# Side-chain substitutions in a minibinder for a tetratricopeptide repeat protein

How can a small helical protein hold on to a surface that mixes oily patches with charged and polar groups? Its side chains must cover the nonpolar parts while leaving any buried polar group a hydrogen-bond partner. That is the problem posed by this target, a tetratricopeptide repeat protein from Candidatus Pelagibacterales, and the binder facing it is a 90-residue minibinder.

Target sequence: MFDYKKIELLIKENKIEKAQKELSNLGNKYYKNDKYLILRSKIFYKNKLYYIAIDTLLIALQFYKHEEIFELLADIYKTIGNEPLSKKMLQKDIRAEVVENLKAQLSNIPKKNV

Starting binder: NSSFVGKYLGKPGKIIGKSLGKKDLEKADKLILKLLFGKDMDPKVMKKRAEKVIKIVKKNIKNEKDLKIVLNHLNQYEKELDKAIKRQKQ

Here is the predicted structure of the unmutated complex.
């Protein structure tokens, strides 16, 4: 297990370059770990790499169903102007089906004037 | 198809998995894994990885509709990475 709490704190303090360097020092061996994927997506999001962050989280949802992943997806979709998808990520009764459609498309998120 | 790209990257991944020969698929798979999960998260490095995948898919995907779907995905990454590179120079 890696020290994900140190990296979480760096992100909260907006020390994104430090968080990125700490995460990079771990290499690839944690690429299926839930905390690694979430932290990686948060760093992408903070660097305004929105579609890369979304795809990282959609891949994470193939292994994990953490509420934090859905909350982060909702936040990113809202930031890029897709309010309908943002709201759907927070609706527990429908979001599983919505995510399955997004996973099948990955790059084909319906454009709402990207 | 058992590749990471063909299994986990939706419609663009399935197109890549069915369209590329074994060696090109292996190369694209490694590059996309490094782009999404690689330790080096420098936008310049990530852009080079995306450009290499773009070259591979342009050479090997003959169906124009299929190629457009894949390139829309990869070009979107590249556009975001270009903006990030510009911000680093500011």
């Amino acid at each position: 297990m890696f020290d994900y709490k140190k990296i979480e704190l760096l992100i909260k303090e907006n020390k994104i370059e430090k968080a990125q360097k700490e995460l990079s020092n771990l290499g690839n061996k944690y690429y299926k770990n839930d905390k690694y994927l979430i932290l990686r997506s948060k760093i992408f999001y903070k660097n305004k790499l929105y579609y890369i962050a979304i795809d990282t989280l959609l891949i994470a949802l193939q292994f994990y169903k953490h509420e934090e992943i859905f909350e982060l997806l909702a936040d990113i979709y809202k930031t890029i102007g897709n309010e309908p998808l943002s709201k759907k990520m927070l609706q527990k009764d429908i979001r599983a089906e919505v995510v399955e459609n997004l996973k099948a498309q990955l790059s084909n998120i319906p454009k709402k004037n990207v | 198809n058992s590749s990471f790209v063909g299994k986990y990257l939706g419609k663009p991944g399935k197109i890549i998995g069915k369209s590329l020969g074994k060696k090109d698929l292996e190369k694209a798979d490694k590059l996309i894994l490094k782009l999404l999960f690689g330790k080096d998260m420098d936008p310049k490095v990530m852009k080079k990885r995306a450009e290499k995948v773009i070259k591979i898919v342009k050479k090997n995907i003959k169906n124009e509709k299929d190629l457009k779907i894949v390139l829309n995905h990869l070009n979107q990454y590249e556009k975001e990475l270009d903006k990030a590179i510009k911000r680093q120079k500011q």

All structures and outcomes here are computed predictions, and none comes from an assay. Each variant is built on the best design so far, called the parent, and is compared with it.

1. L33M changes a leucine in the binder's third helix that has no steady contact with the target. In comparison to the parent, the variant shows a predicted gain in affinity. Met33 lies against the target's Tyr31, which the binder's Phe4 now also reaches in place of target Ile59. Methionine's longer, flexible chain probably reaches an aromatic surface that leucine cannot. L33M is carried forward.

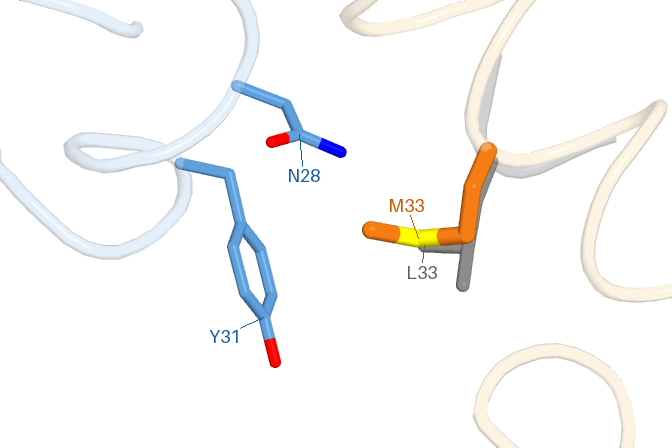
L33M near target Asn28 and Tyr31, with the old side chain gray, the new one orange and the target's residues blue. Only one of the repeated predictions is pictured each time, with dashes for its possible hydrogen bonds; the discussion ignores those that don't recur across predictions.

2. R87E reverses a charge in the binder's fifth helix, where Arg87 hydrogen-bonds to the backbone of target Asn47 and rests against Lys48. The substitution leaves predicted binding about the same. Glu87 forms a salt bridge with that lysine but gives up the backbone bond, so one polar interaction may simply replace another. The parent stays.

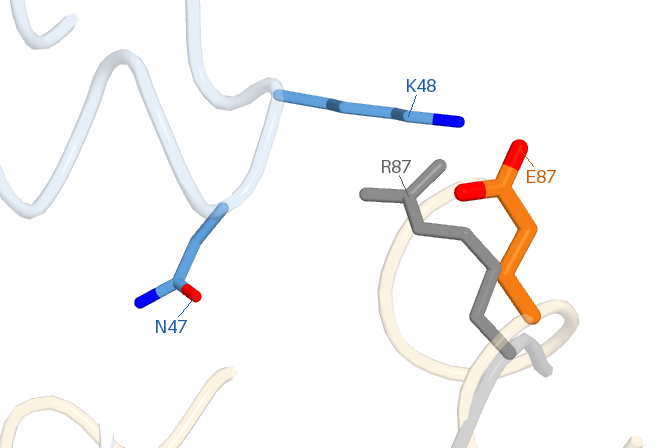
R87E with target Asn47 and Lys48.

3. M46F puts an aromatic ring in the binder's fourth helix, where Met46 touches target Phe44. As a result, predicted affinity decreases sharply. Phe46 still touches the same residue, so the contacts do not explain the drop. A rigid, bulky ring may fit poorly in a space that suits an aliphatic chain. The parent keeps Met46.

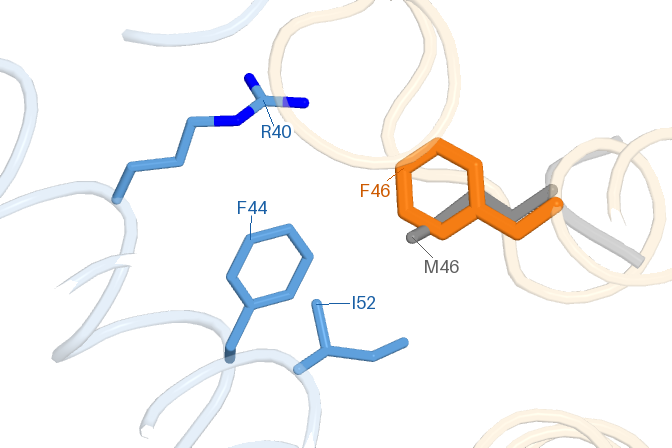
M46F with target Arg40, Phe44 and Ile52.

4. I32M+E80D alters the binder's third and fifth helices. Ile32 has no steady target contact, while Glu80 lies along target Leu49, Tyr50 and Tyr51 and hydrogen-bonds to the backbone of both tyrosines. The pair enhances predicted affinity. Met32 also stays clear of the target, and Asp80 keeps the backbone bonds with a shorter side chain. Nearby, the binder's Leu35 gains contact with target Ile52, and its Met46 with target Leu49. The binder may sit more snugly here, but neither substitution can be credited alone. This variant becomes the parent.

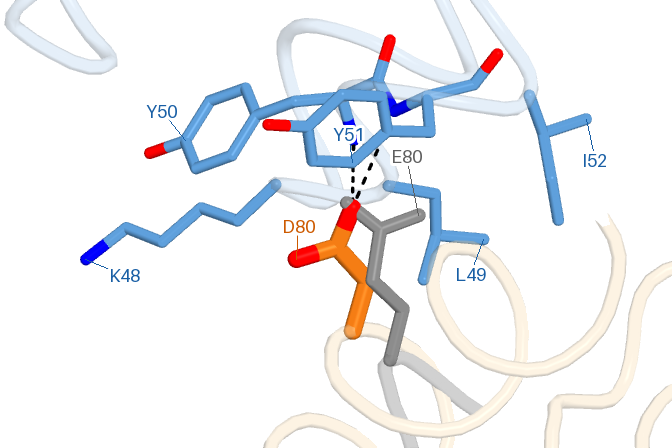
E80D with target Lys48, Leu49, Tyr50, Tyr51 and Ile52.

5. M41E introduces a charge into a binder loop, where Met41 spreads across target Gln20, Arg40, Ile43 and Phe44. Compared with the parent, the variant shows essentially no change in predicted affinity. Glu41 keeps only Gln20 as a partner, adding a hydrogen bond that involves the backbone. Methionine's wider coverage therefore seems dispensable, although the parent retains it.

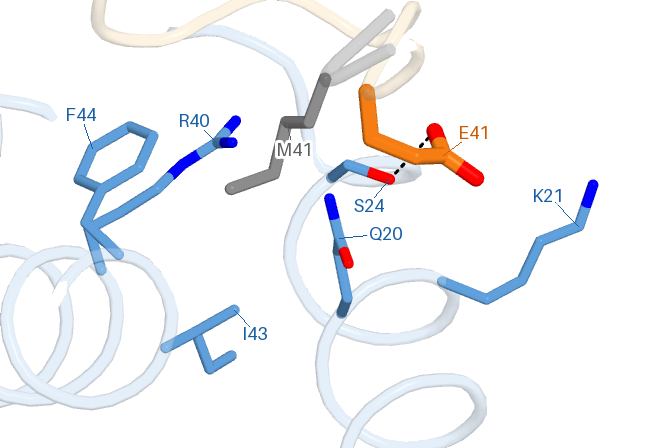
M41E with target Gln20, Lys21, Ser24, Arg40, Ile43 and Phe44.

6. I69L+Q76F changes the binder's fifth helix, where Ile69 grazes target Leu106 and Gln76 leans on target Tyr51. Together they leave modelled binding much as it was. Leu69 makes no steady contact, and Phe76 meets the same tyrosine. Pairing two aromatic rings brings no evident benefit in this combination, and neither substitution is kept.

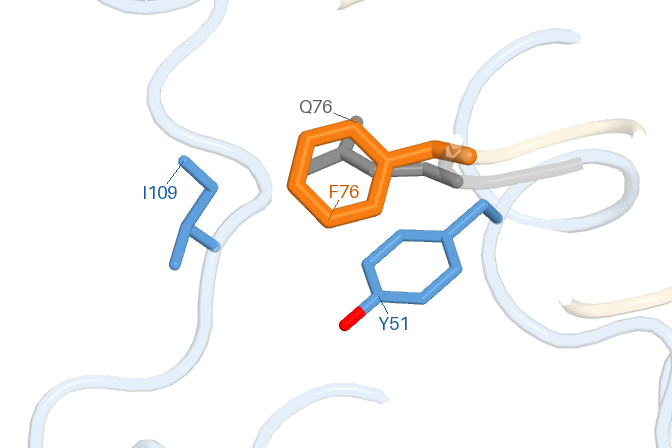
Q76F with target Tyr51 and Ile109.

7. L36V shortens a side chain in the binder's third helix, at a residue whose link to target Arg40 is a backbone hydrogen bond. As a result, predicted affinity decreases. That bond survives, but the binder's Phe4, Leu9 and Phe37 lose contact with target Tyr31, Ile59 and Asn28, respectively. Valine is smaller, branches close to the backbone and is less suited to helices, so it may unsettle its neighbours. Leu36 stays.

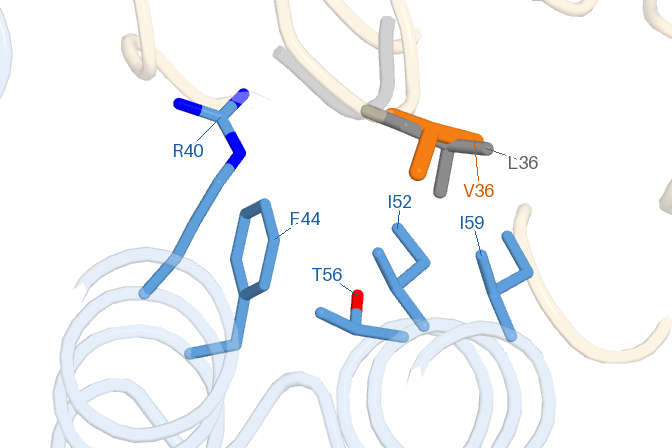
L36V with target Arg40, Phe44, Ile52, Thr56 and Ile59.

8. G10W+L36F adds bulk at the binder's Gly10, a loop residue that brushes target Lys103, and at Leu36, with its backbone bond to target Arg40. The pair is roughly neutral with respect to predicted affinity. Trp10 reaches target Leu58, Gln62, Lys103 and Leu106. Phe36 keeps the bond and meets target Ile52, Asp55 and Ile59, while the binder's Phe37 loses Ile59. The extra contacts may be offset by that displacement or by the loss of glycine's flexibility. The parent is unchanged.

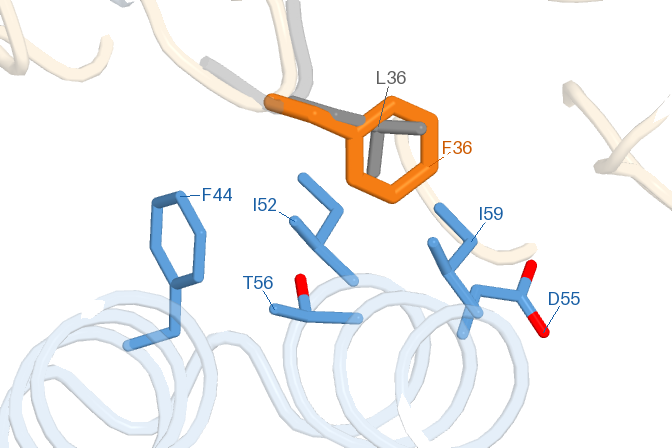
L36F with target Phe44, Ile52, Asp55, Thr56 and Ile59.

9. F37I+N72P replaces the binder's Phe37, which nestles among target Asn28, Tyr31, Tyr36, Leu37, Arg40 and Ile59, and its Asn72, which has no steady contact. Relative to the parent, the variant shows a predicted loss of affinity. Ile37 covers only Asn28 and Tyr31, with a backbone bond to Tyr36, and Pro72 stays off the target. An underfilled pocket could be responsible, but so could a proline disturbing the fifth helix. Both substitutions are dropped.

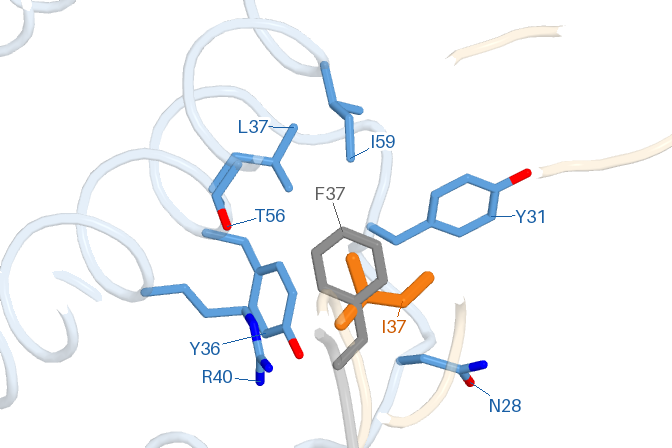
F37I with target Asn28, Tyr31, Tyr36, Leu37, Arg40, Thr56 and Ile59.

10. L35R places a positive charge in the binder's third helix, where Leu35 sits against target Ile52. It greatly weakens predicted binding. Arg35 loses that contact and only skims target Arg40 and Phe44. A charged group is probably costly beside this nonpolar patch, especially near another arginine. The parent keeps Leu35.

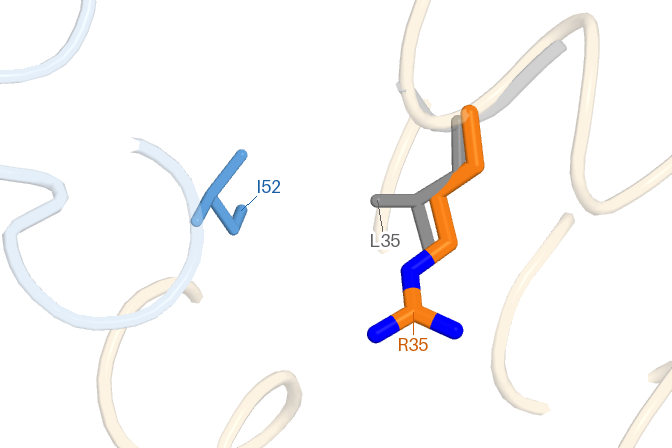
L35R with target Ile52.

11. F4S+F37H replaces two binder phenylalanines: Phe4 in the first helix, which touches target Tyr31, and Phe37 in its pocket between target Tyr31, Arg40 and Ile59. As a result, predicted affinity falls steeply. Ser4 has no steady contact, and His37 keeps only Ile59. These smaller, more polar residues likely leave hydrophobic surface uncovered, though their shares of the loss cannot be separated. Neither is kept.

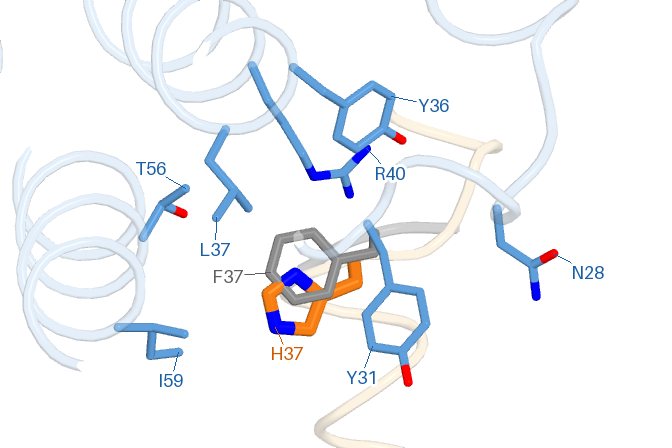
F37H with target Asn28, Tyr31, Tyr36, Leu37, Arg40, Thr56 and Ile59.

12. L81T changes a leucine in the binder's fifth helix that lies against target Leu49 and Ile52. The substitution reduces predicted affinity. Thr81 hardly reaches either residue, and the binder's Leu35 also loses Ile52. Threonine seems too short and polar to cover this patch, even though the neighbouring Asp80 gains contacts. Leu81 remains.

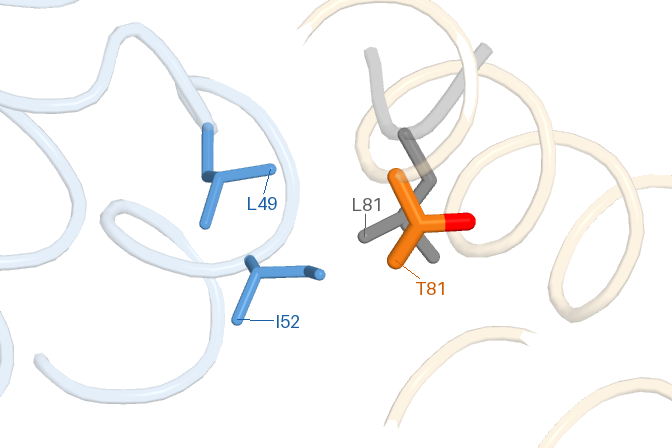
L81T with target Leu49 and Ile52.

13. M46L returns to the binder's Met46, which in this parent touches target Phe44, Leu49 and Ile52. The variant shows about the same predicted affinity as the parent. Leu46 makes only glancing contact with Phe44 and Leu49. Taken with M46F, this suggests that avoiding excess bulk matters more here than close contact. The parent stays.

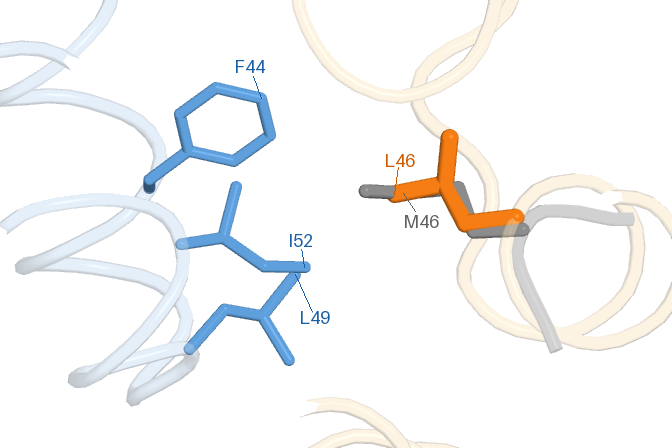
M46L with target Phe44, Leu49 and Ile52.

14. F37M changes only the binder's Phe37, the ring enclosed by target Asn28, Tyr31, Tyr36, Leu37, Arg40 and Ile59. It weakens predicted binding. Met37 retains Tyr31, Leu37 and Ile59 but misses the rest, and the binder's Phe4 and Tyr8 lose interactions too. With no second substitution involved, the loss can be assigned to this position, which apparently needs a broad nonpolar ring. Phe37 is retained.

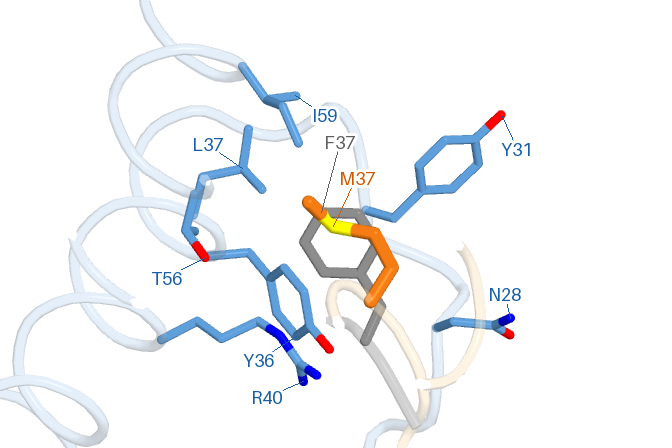
F37M with target Asn28, Tyr31, Tyr36, Leu37, Arg40, Thr56 and Ile59.

15. S3T+Q76R changes the binder's Ser3, which has no steady target contact, and its Gln76, next to target Tyr51. With both in place, predicted affinity holds. Thr3 stays off the target, while Arg76 keeps the tyrosine contact and adds a hydrogen bond to the backbone of target Ser107. That bond may be worth little if it is exposed to competing water. Neither substitution is carried forward.

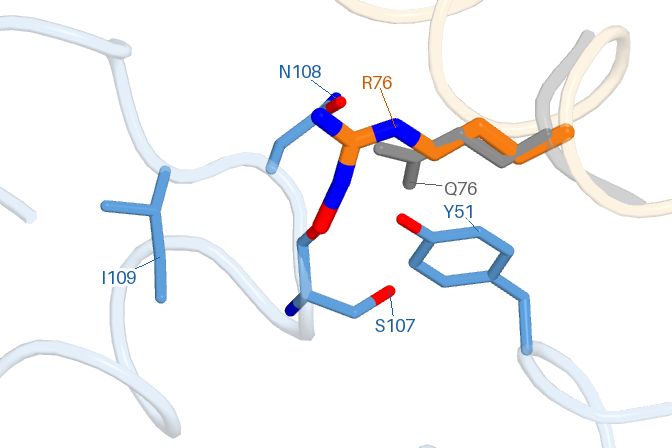
Q76R with target Tyr51, Ser107, Asn108 and Ile109.

16. D80Y+L81I changes neighbours in the binder's fifth helix. Asp80 touches target Leu49 and Tyr50 and bonds to the backbone of Tyr50 and Tyr51, while Leu81 contacts Leu49 and Ile52. The pair is about neutral with respect to predicted affinity. Tyr80 loses the hydrogen bonds but lies along Leu49, Tyr50 and Tyr51, and Ile81 keeps Ile52. Ring contact may make up for the lost bonds, with isoleucine preserving enough nonpolar cover. The parent stays.

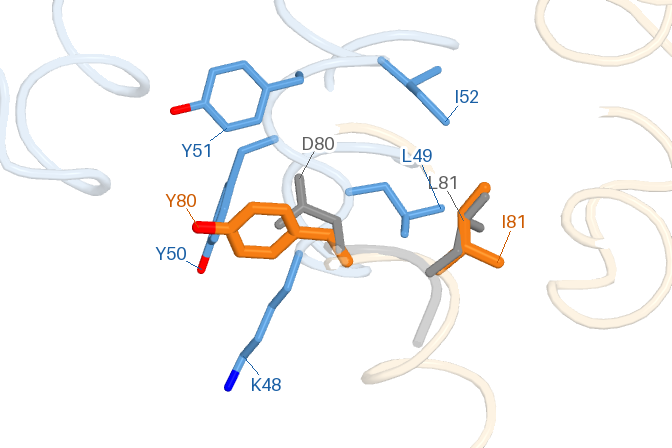
D80Y+L81I with target Lys48, Leu49, Tyr50, Tyr51 and Ile52.

The best design is variant 4, which carries I32M+L33M+E80D. It is predicted to bind more strongly than the starting binder, and its interface is modelled with confidence.

Final binder: NSSFVGKYLGKPGKIIGKSLGKKDLEKADKLMMKLLFGKDMDPKVMKKRAEKVIKIVKKNIKNEKDLKIVLNHLNQYEKDLDKAIKRQKQ

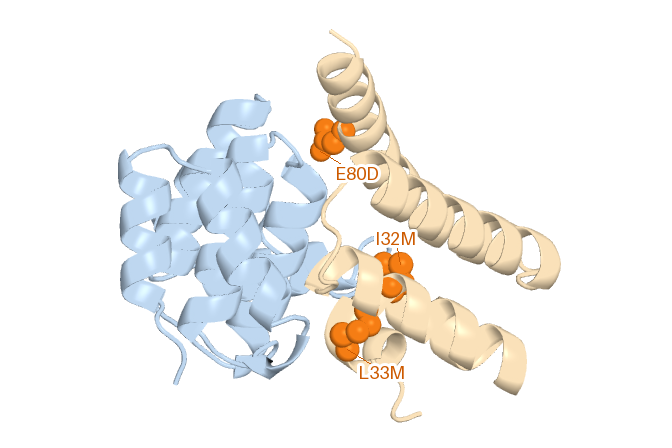
The final complex, with the target pale blue, the binder pale orange and the side chains that differ from the start as orange spheres.

For this target, the predictions favor good coverage of two largely nonpolar regions. Around target Tyr31, Leu37 and Ile59, they favor phenylalanine at binder position 37, with methionine at 33 reaching Tyr31. Around target Phe44, Leu49 and Ile52, they favor aliphatic binder residues: leucine at 35, methionine or leucine at 46, and leucine at 81, where isoleucine is tolerated alongside Tyr80.

Aspartate at binder position 80, bonded to the target's backbone at Tyr50 and Tyr51, is favored together with Met32, although those bonds appear replaceable. Binder positions 41, 76 and 87 accept quite different side chains, and added salt bridges or hydrogen bonds there bring no predicted gain. The changes to avoid in the binder are a positive charge at 35, a bulky ring at 46, valine at 36, a short polar residue at 81, and loss of the phenylalanine at 37.